# A minibinder against a Planctomycetota PC4-domain protein

The target is a transcriptional coactivator p15 (PC4) C-terminal domain-containing protein from Planctomycetota.

Target sequence: MEKTTNKPLKEEVLKEFPPFGKYRIRLVRNPRRPMESPTLDIREYISSETFEGFTRRGIRVSERAHLDLLRDVLKEILEAGGFAKPAPGLMPVE

Starting binder sequence: GYELLSELTWRKKVSEDRFFRITVYTYKAGKGMEYENEIEAKGISKSKIEKVKNKFDELAEEYRNKDDSEEFEKKLGKFIEKFLKEL

Predicted structure:
Amino acid sequence: MEKTTNKPLKEEVLKEFPPFGKYRIRLVRNPRRPMESPTLDIREYISSETFEGFTRRGIRVSERAHLDLLRDVLKEILEAGGFAKPAPGLMPVE
Amino acid sequence: GYELLSELTWRKKVSEDRFFRITVYTYKAGKGMEYENEIEAKGISKSKIEKVKNKFDELAEEYRNKDDSEEFEKKLGKFIEKFLKEL
Repeated sequence: MEKTTNKPLKEEVLKEFPPFGKYRIRLVRNPRRPMESPTLDIREYISSETFEGFTRRGIRVSERAHLDLLRDVLKEILEAGGFAKPAPGLMPVE
Repeated sequence: GYELLSELTWRKKVSEDRFFRITVYTYKAGKGMEYENEIEAKGISKSKIEKVKNKFDELAEEYRNKDDSEEFEKKLGKFIEKFLKEL
């Protein structure tokens, strides 16, 4: 068995949330800079017998102000109504 | 710093003692792009593995510091898929 690598920097997954359709929601961090704020990554994940991975289609949120905005936007939308409450087990892990 | 944009794996298992897997990472690094790989293989000749590494290096250098990582992934994927079919 031969293994060859270029030792890429792999992000540390601090938390993985329940699947969001074809997307995966993860809180990640650069392990070489553990004191920096983590990043919220929402990214398309595809999988087949011969190919899998996190594609370039996604978003990353690293700034607190952008996290606050996202929270406020979701709060406004949900308070406006029109969505049924999800069943238990579909709620995000906090 | 580095921002991971994609992490893609191509793989083929011919048998328990003959397989090939490559994971390709695309990062935004400052104003440019960087590409990395990890290869795990068994029962595959060194010269075949080197062909993949050389093609990766060629494309990674060509697309370094360009805002065109989608084309990098497309071209590399075509090469890798052809390589895997020939195993």

All structures and binding effects described here come from computation, and none has been measured.

## The third strand and its neighbours

The first candidate changes E to K at position 36 of the binder, and it outperforms the starting design in silico. Both side chains lie against the target's P8, and the binder's L5 loses a backbone hydrogen bond to the target's R43, so the contacts do not explain the gain. This candidate becomes the working design.

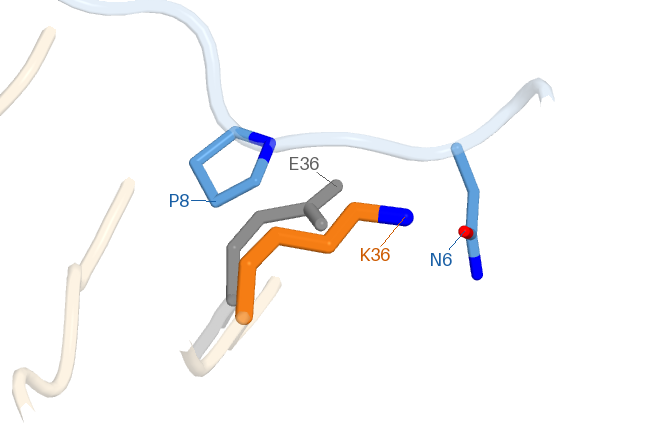
E to K at position 36 beside the target's N6 and P8, with the old side chain in gray, the new one in orange and target residues in blue. Throughout, dashed lines are the polar contacts of just the one model drawn; the text counts only contacts that most of the models share.

The next candidate combines L to V at position 8, E to I at position 38 and I to N at position 39. It is expected to be a weaker binder. In the first strand, the shorter valine still meets the target's F51 and G53 but no longer reaches T55. In the third, I38 stays against the target's P8 but cannot form the glutamate's salt bridge with K10, while position 39 gives up only a faint touch on E2. The blame cannot be assigned to one mutation.

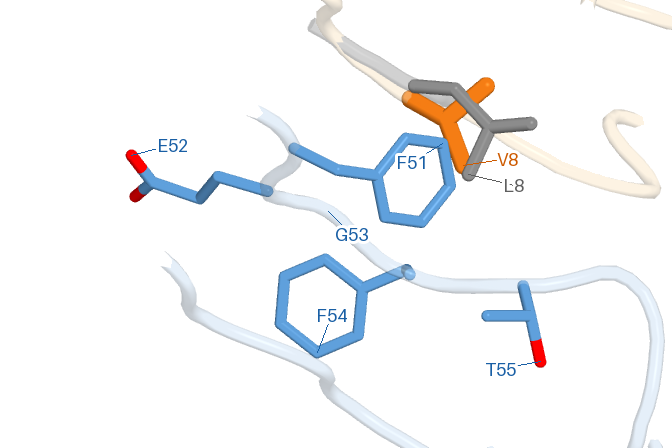
L to V at position 8, with target residues F51 through T55.

With E to F at position 38 alone, the modelled interface deteriorates. The ring spreads over the target's K3 and T5 through P8, but this position's salt bridge to K10 is gone, and the binder's Y27 slips off the target's L9. The wider contact apparently does not repay these losses, even with the binder's E7 now pairing with K10.

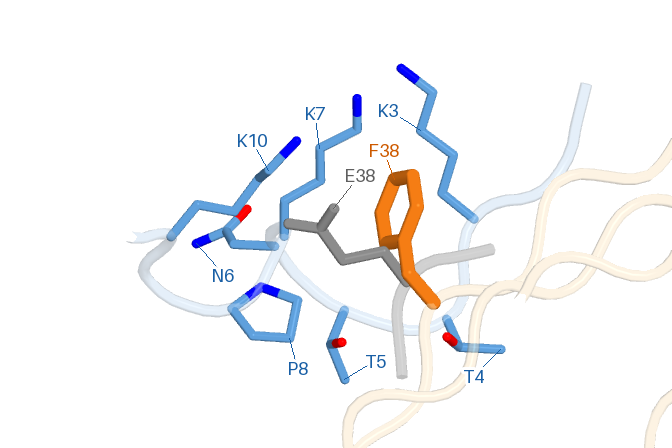
E to F at position 38, with the target's K3 through P8 and K10.

S to T at position 6, K to R at position 36 and E to D at position 38 together underperform the working design in silico. T6 adds contact with the target's R56, and R36 with its N6. D38, however, only grazes the target's T4 and P8 and makes no salt bridge to K10. The binder's L8 also loses touch with T55.

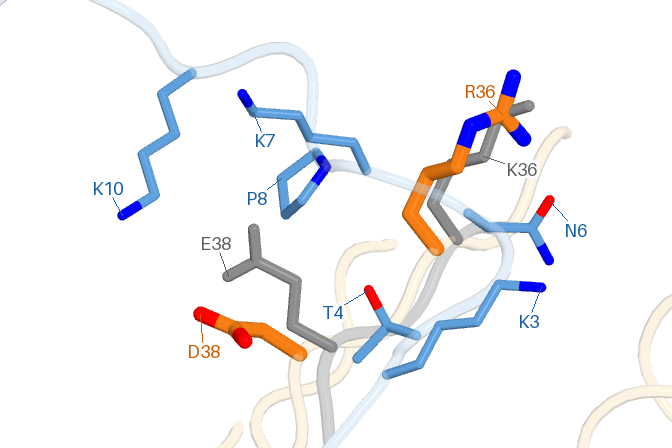
K to R at position 36 and E to D at position 38, near the target's N6, P8 and K10.

Changing I to G at position 39 leaves predicted binding about the same, and the working design stays as it is. The isoleucine only brushes the target's E2, and glycine makes no steady contact, so this side chain seems to contribute little.

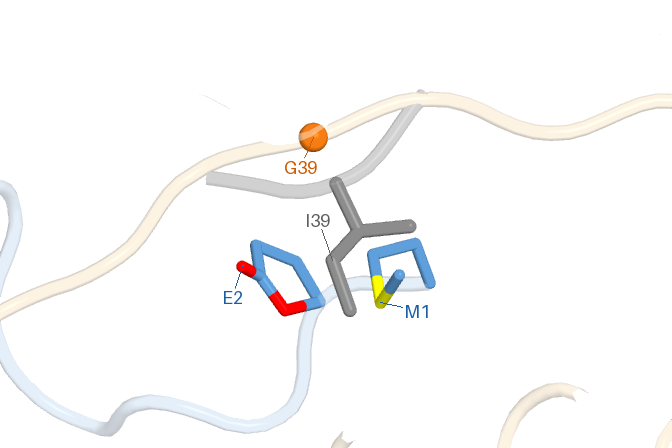
I to G at position 39, with the target's M1 and E2.

Taken by itself, E to D at position 38 gives a weaker predicted binder. Aspartate keeps the charge but is one methylene shorter, and it loses both the target's P8 and the salt bridge to K10. As with phenylalanine here, the binder's Y27 comes away from the target's L9. Glutamate probably suits this site because it offers both charge and reach.

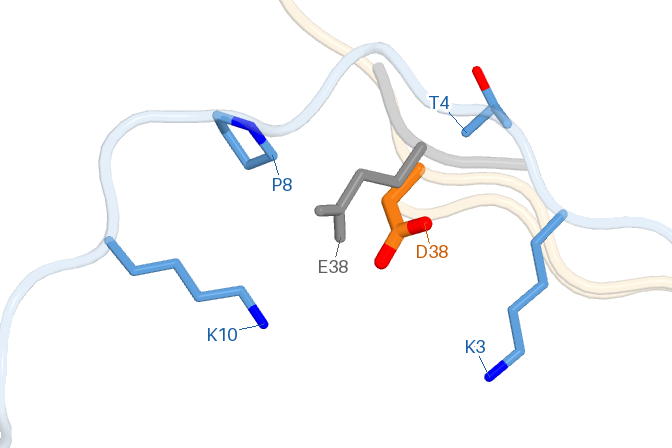
E to D at position 38, with the target's K3, T4, P8 and K10.

## The first and second strands

When the binder changes Y to D at position 27, the modelled interface deteriorates sharply. This second-strand tyrosine rests against the target's L9 and hydrogen bonds to its backbone. Aspartate does neither and merely skims P8. Backbone hydrogen bonds appear between the third strand and the target's E2 and T4, but they do not appear to compensate.

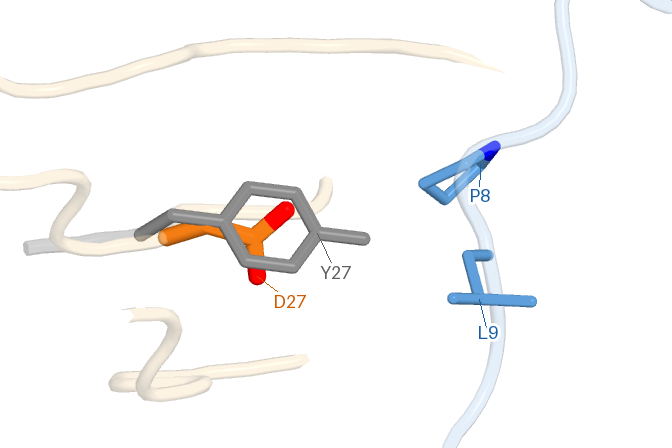
Y to D at position 27, with the target's P8 and L9.

Three first-strand mutations come next: L to S at position 5, S to T at position 6 and R to E at position 11. The candidate underperforms badly in silico, and no reliable binding arrangement emerges. In the working design, R11 hydrogen bonds to the backbone of the target's S48, E49 and T50, lies along T50 and E52, and forms a salt bridge with E52. A negative charge in this acidic spot is a plausible cause, although the other mutations may contribute.

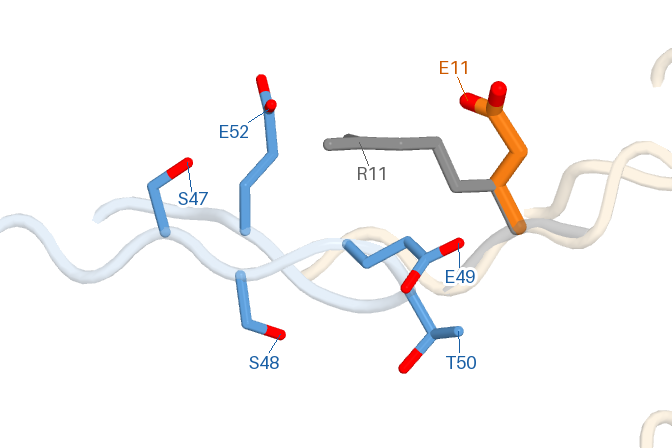
R to E at position 11, with the variant laid onto the earlier design's pose beside the target's S47 through T50 and E52.

## Around the target's N-terminus

A candidate carrying N to Y at position 37, K to E at position 42 and K to M at position 53 is expected to be a much stronger binder. Where N37 hardly reaches the target's P8, Y37 lies along T4, T5 and N6, with backbone hydrogen bonds to T5 and N6. E42 meets the target's M1, where the lysine had no steady partner, and M53, from the first helix, settles against T4. The binder's F19 also gains contact with M1, and the backbones of L4 and L5 bond to the target's R60 and R43.

The three mutations seem to secure the target's N-terminal strand along the edge of the binder's sheet, though their separate shares are unknown. All three pass into the new working design.

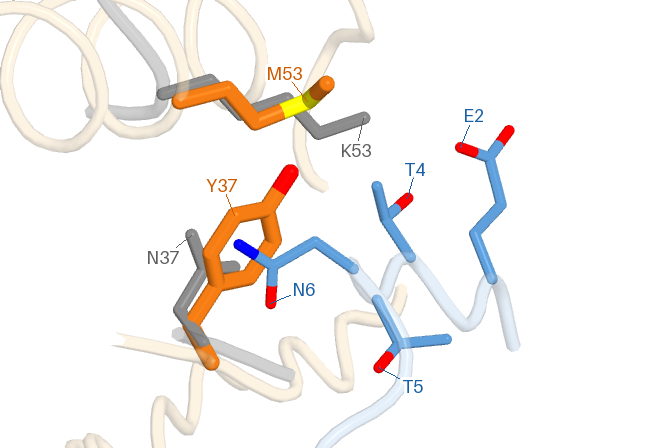
N to Y at position 37 and K to M at position 53, with the target's E2, T4, T5 and N6.

## Across the binder's sheet

E to M at position 7 performs about as well in silico as the working design and is not kept. The backbone hydrogen bond to the target's F54 survives, as it can when strands pair through their main chains. Methionine adds side-chain contact with F54, while the binder's L4 loses its hydrogen bond to R60.

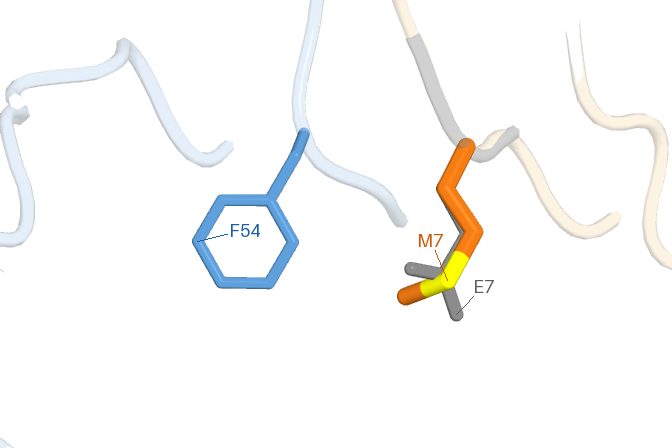
E to M at position 7, with the target's F54.

The mutation Y to F at position 27 is expected to give a much weaker binder. Only a hydroxyl is removed, yet both the hydrogen bond and the packing with the target's L9 disappear, and the ring sits against P8 instead. The binder's Y37 also loosens its hold on the target's T4 and N6. The hydroxyl seems to fix the ring in place and perhaps steadies the neighbouring contacts.

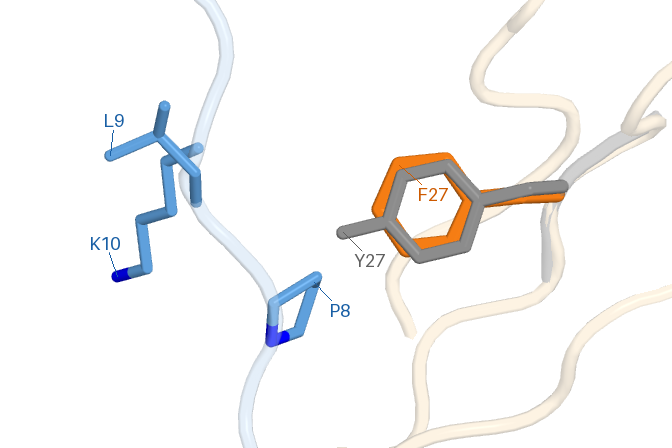
Y to F at position 27, with the target's P8, L9 and K10.

Nearby in the second strand, Y to D at position 25 makes the modelled interface deteriorate greatly. The tyrosine covers the target's P8, a good partner for an aromatic ring, whereas aspartate forms a salt bridge with K10. The binder's E38 then leaves P8 and K10 for the target's K3, and E40 loses its own bridge to K3. The charged pairs seem merely to be reshuffled while the packing around the proline is lost.

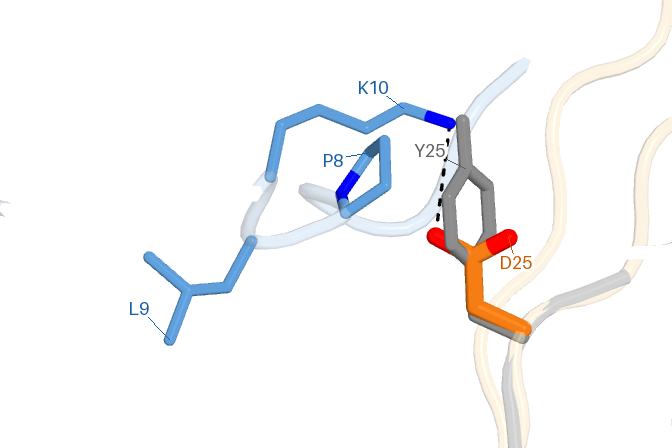
Y to D at position 25, with the target's P8, L9 and K10.

With Y to A at position 27, the candidate heavily underperforms in silico. Alanine has neither ring nor hydroxyl and keeps no stable contact with the target. Other links go too, including the binder's E3 salt bridge to the target's R60 and a Y37 hydrogen bond to N6.

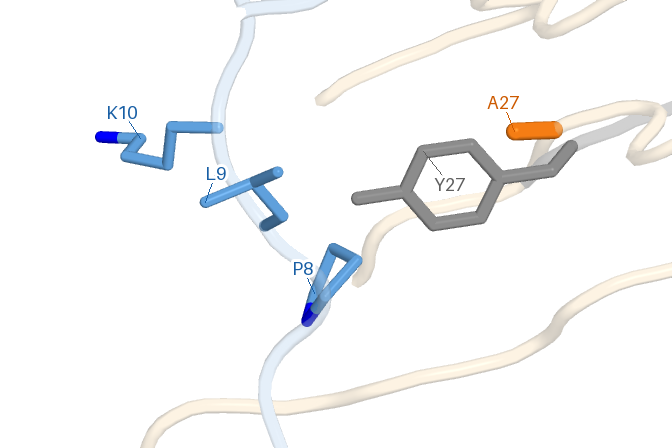
Y to A at position 27, with the target's P8, L9 and K10.

The following candidate joins F to R at position 19, Y to H at position 37 and E to A at position 73, and its modelled interface deteriorates severely. R19 scarcely meets the target's M1, against which the phenylalanine rested. H37 keeps backbone bonding to the target's N6 but loses the tyrosine's packing along T4 through N6. In the second helix, A73 cannot form the salt bridge to the target's R56. Any of these losses could matter.

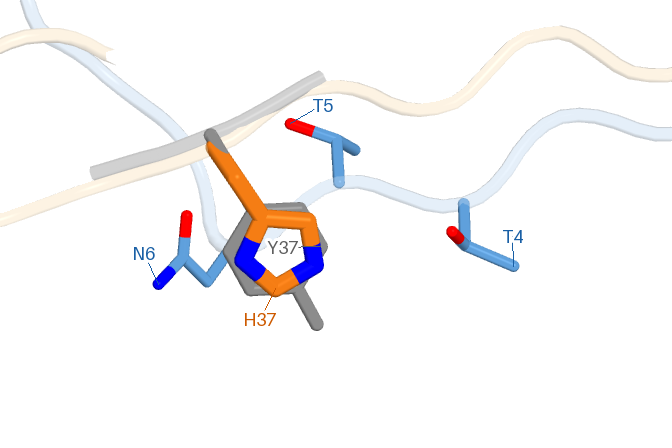
Y to H at position 37, with the target's T4, T5 and N6.

Changing Y to L at position 27 yields a far weaker predicted binder. Like phenylalanine, leucine lies against the target's P8 and loses L9 altogether. Acidic, small, aromatic and aliphatic replacements have all cost heavily here, which suggests that the site needs tyrosine's particular combination of a long ring and a terminal hydrogen-bond donor.

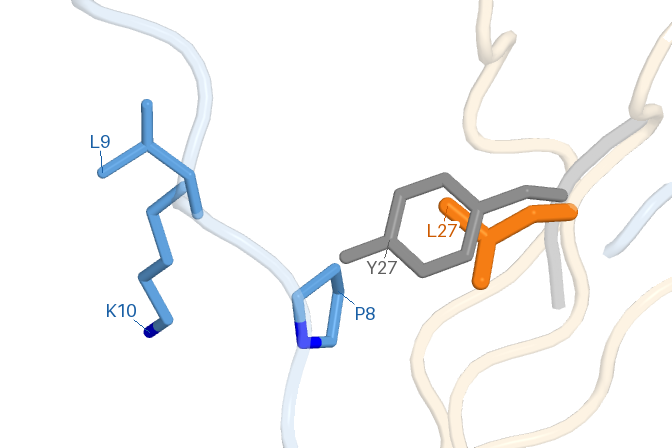
Y to L at position 27, with the target's P8, L9 and K10.

## The start of the first strand

After E to D at position 3, the modelled interface is essentially as good as before, and the working design is unchanged. Aspartate no longer lies along the target's R60 but preserves the salt bridge to it. Unlike at position 38, the shorter acid still reaches its partner, which may be why it is tolerated.

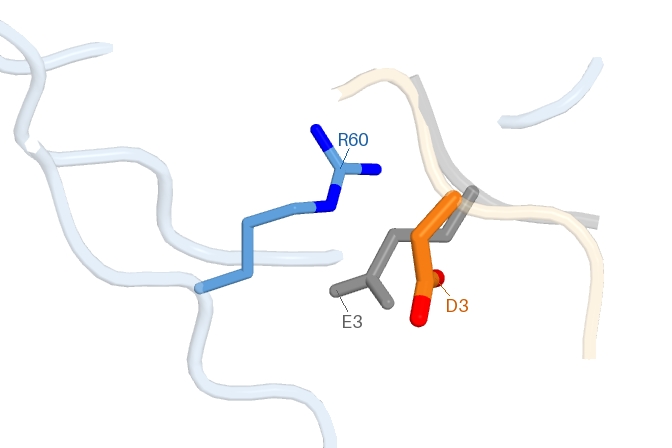
E to D at position 3, with the target's R60.

One residue along, L to F at position 4 underperforms in silico. Leucine touches the target's E11 and bonds through its backbone to R60. The bulkier phenylalanine gives up both and lies against R43 and R60, while the binder's E3 loses its salt bridge to R60. The ring may be getting in the way of that pairing.

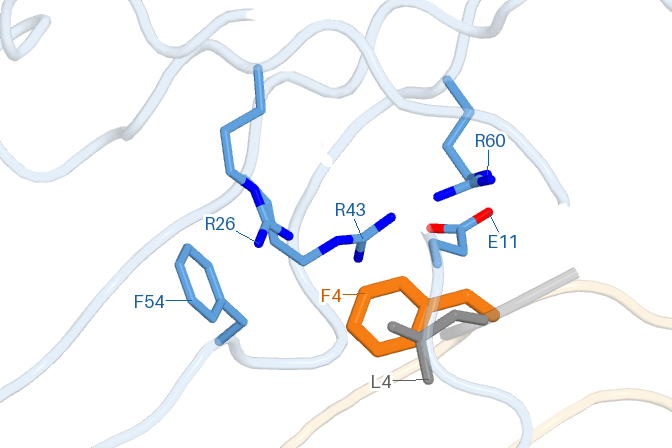
L to F at position 4, with the target's E11, R26, R43, F54 and R60.

## The edges of the sheet

Combining Y to H at position 37, E to L at position 42 and M to Q at position 53 is expected to produce a much weaker binder. H37 has only glancing contact with the target's N6 and P8, L42 leaves M1, and Q53 leaves T4. The binder's K46 also parts from the target's E2, and E73 from R56. This supports the value of gripping the N-terminal strand, without showing which position matters most.

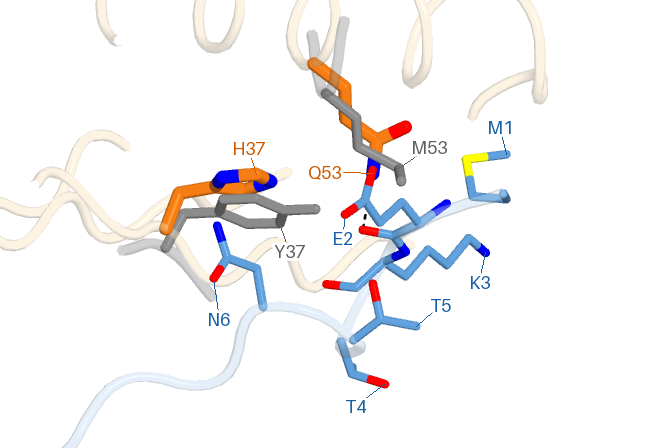
Y to H at position 37 and M to Q at position 53, with the target's M1 through N6.

With E to Y at position 7, the modelled interface deteriorates. Tyrosine keeps the backbone bond to the target's F54, leans against that residue and adds a hydrogen bond to R26. The binder's L4 loses its bond to R60, but that also happens with methionine at position 7 at no overall cost, so the contacts leave this result unexplained.

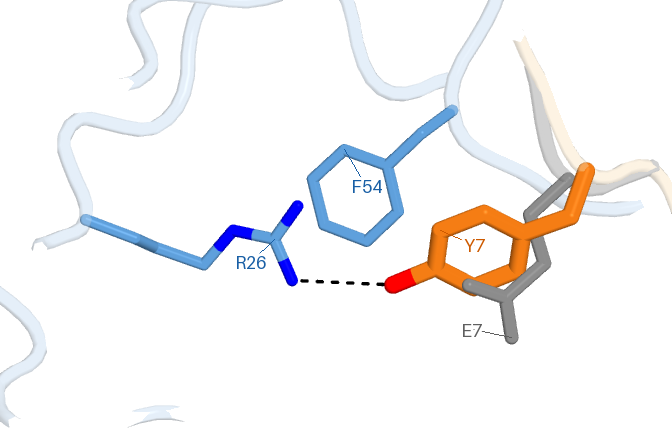
E to Y at position 7, with the target's R26 and F54.

## The complete interface

The best design overall carries E to K at position 36, N to Y at position 37, K to E at position 42 and K to M at position 53. It is expected to be a much stronger binder than the starting design, and its interface is predicted with confidence.

Final binder sequence: GYELLSELTWRKKVSEDRFFRITVYTYKAGKGMEYKYEIEAEGISKSKIEKVMNKFDELAEEYRNKDDSEEFEKKLGKFIEKFLKEL

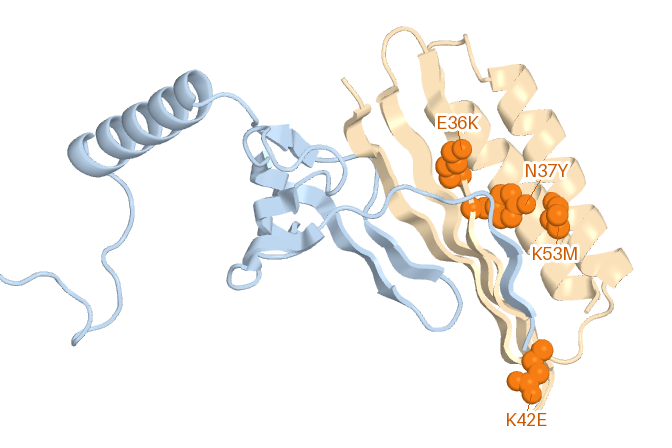
The final complex, with the target in pale blue, the binder in pale orange and the side chains that differ from the start as orange spheres.

## What this target wants

The predictions favor a binder that pairs with the target along both edges of its sheet. The first strand bonds through the backbone to the target's T50, E52 and F54, and the third strand to its E2, T4 and N6.

Between those edges, the clearest preferences lie at the target's P8, L9 and K10. The predictions favor tyrosine at binder position 27 to hydrogen bond to L9, tyrosine at 25 to cover P8, and glutamate at 38 to reach K10. Lysine is preferred over glutamate at 36, for reasons the contacts do not reveal.

Around the target's N-terminus, the binder's Y37, E42 and M53 are favored as a set, with F19 against M1. On the other edge, the models favor leucine over phenylalanine at position 4 and accept either acid at 3 opposite the target's R60. The binder's L8, R11 and E73 also look worth keeping, although they, like F19, are changed only in combinations. Position 39 tolerates glycine, and position 7 tolerates methionine but does worse with tyrosine.

The predictions argue against removing the hydroxyl at 27, shortening or neutralising the acid at 38, and trading the ring at 25 for an acid. An acid at 11, facing the target's E52, is also suspect. Extra contact alone is a poor guide, since the rings introduced at 4, 7 and 38 all find new partners and still weaken predicted binding.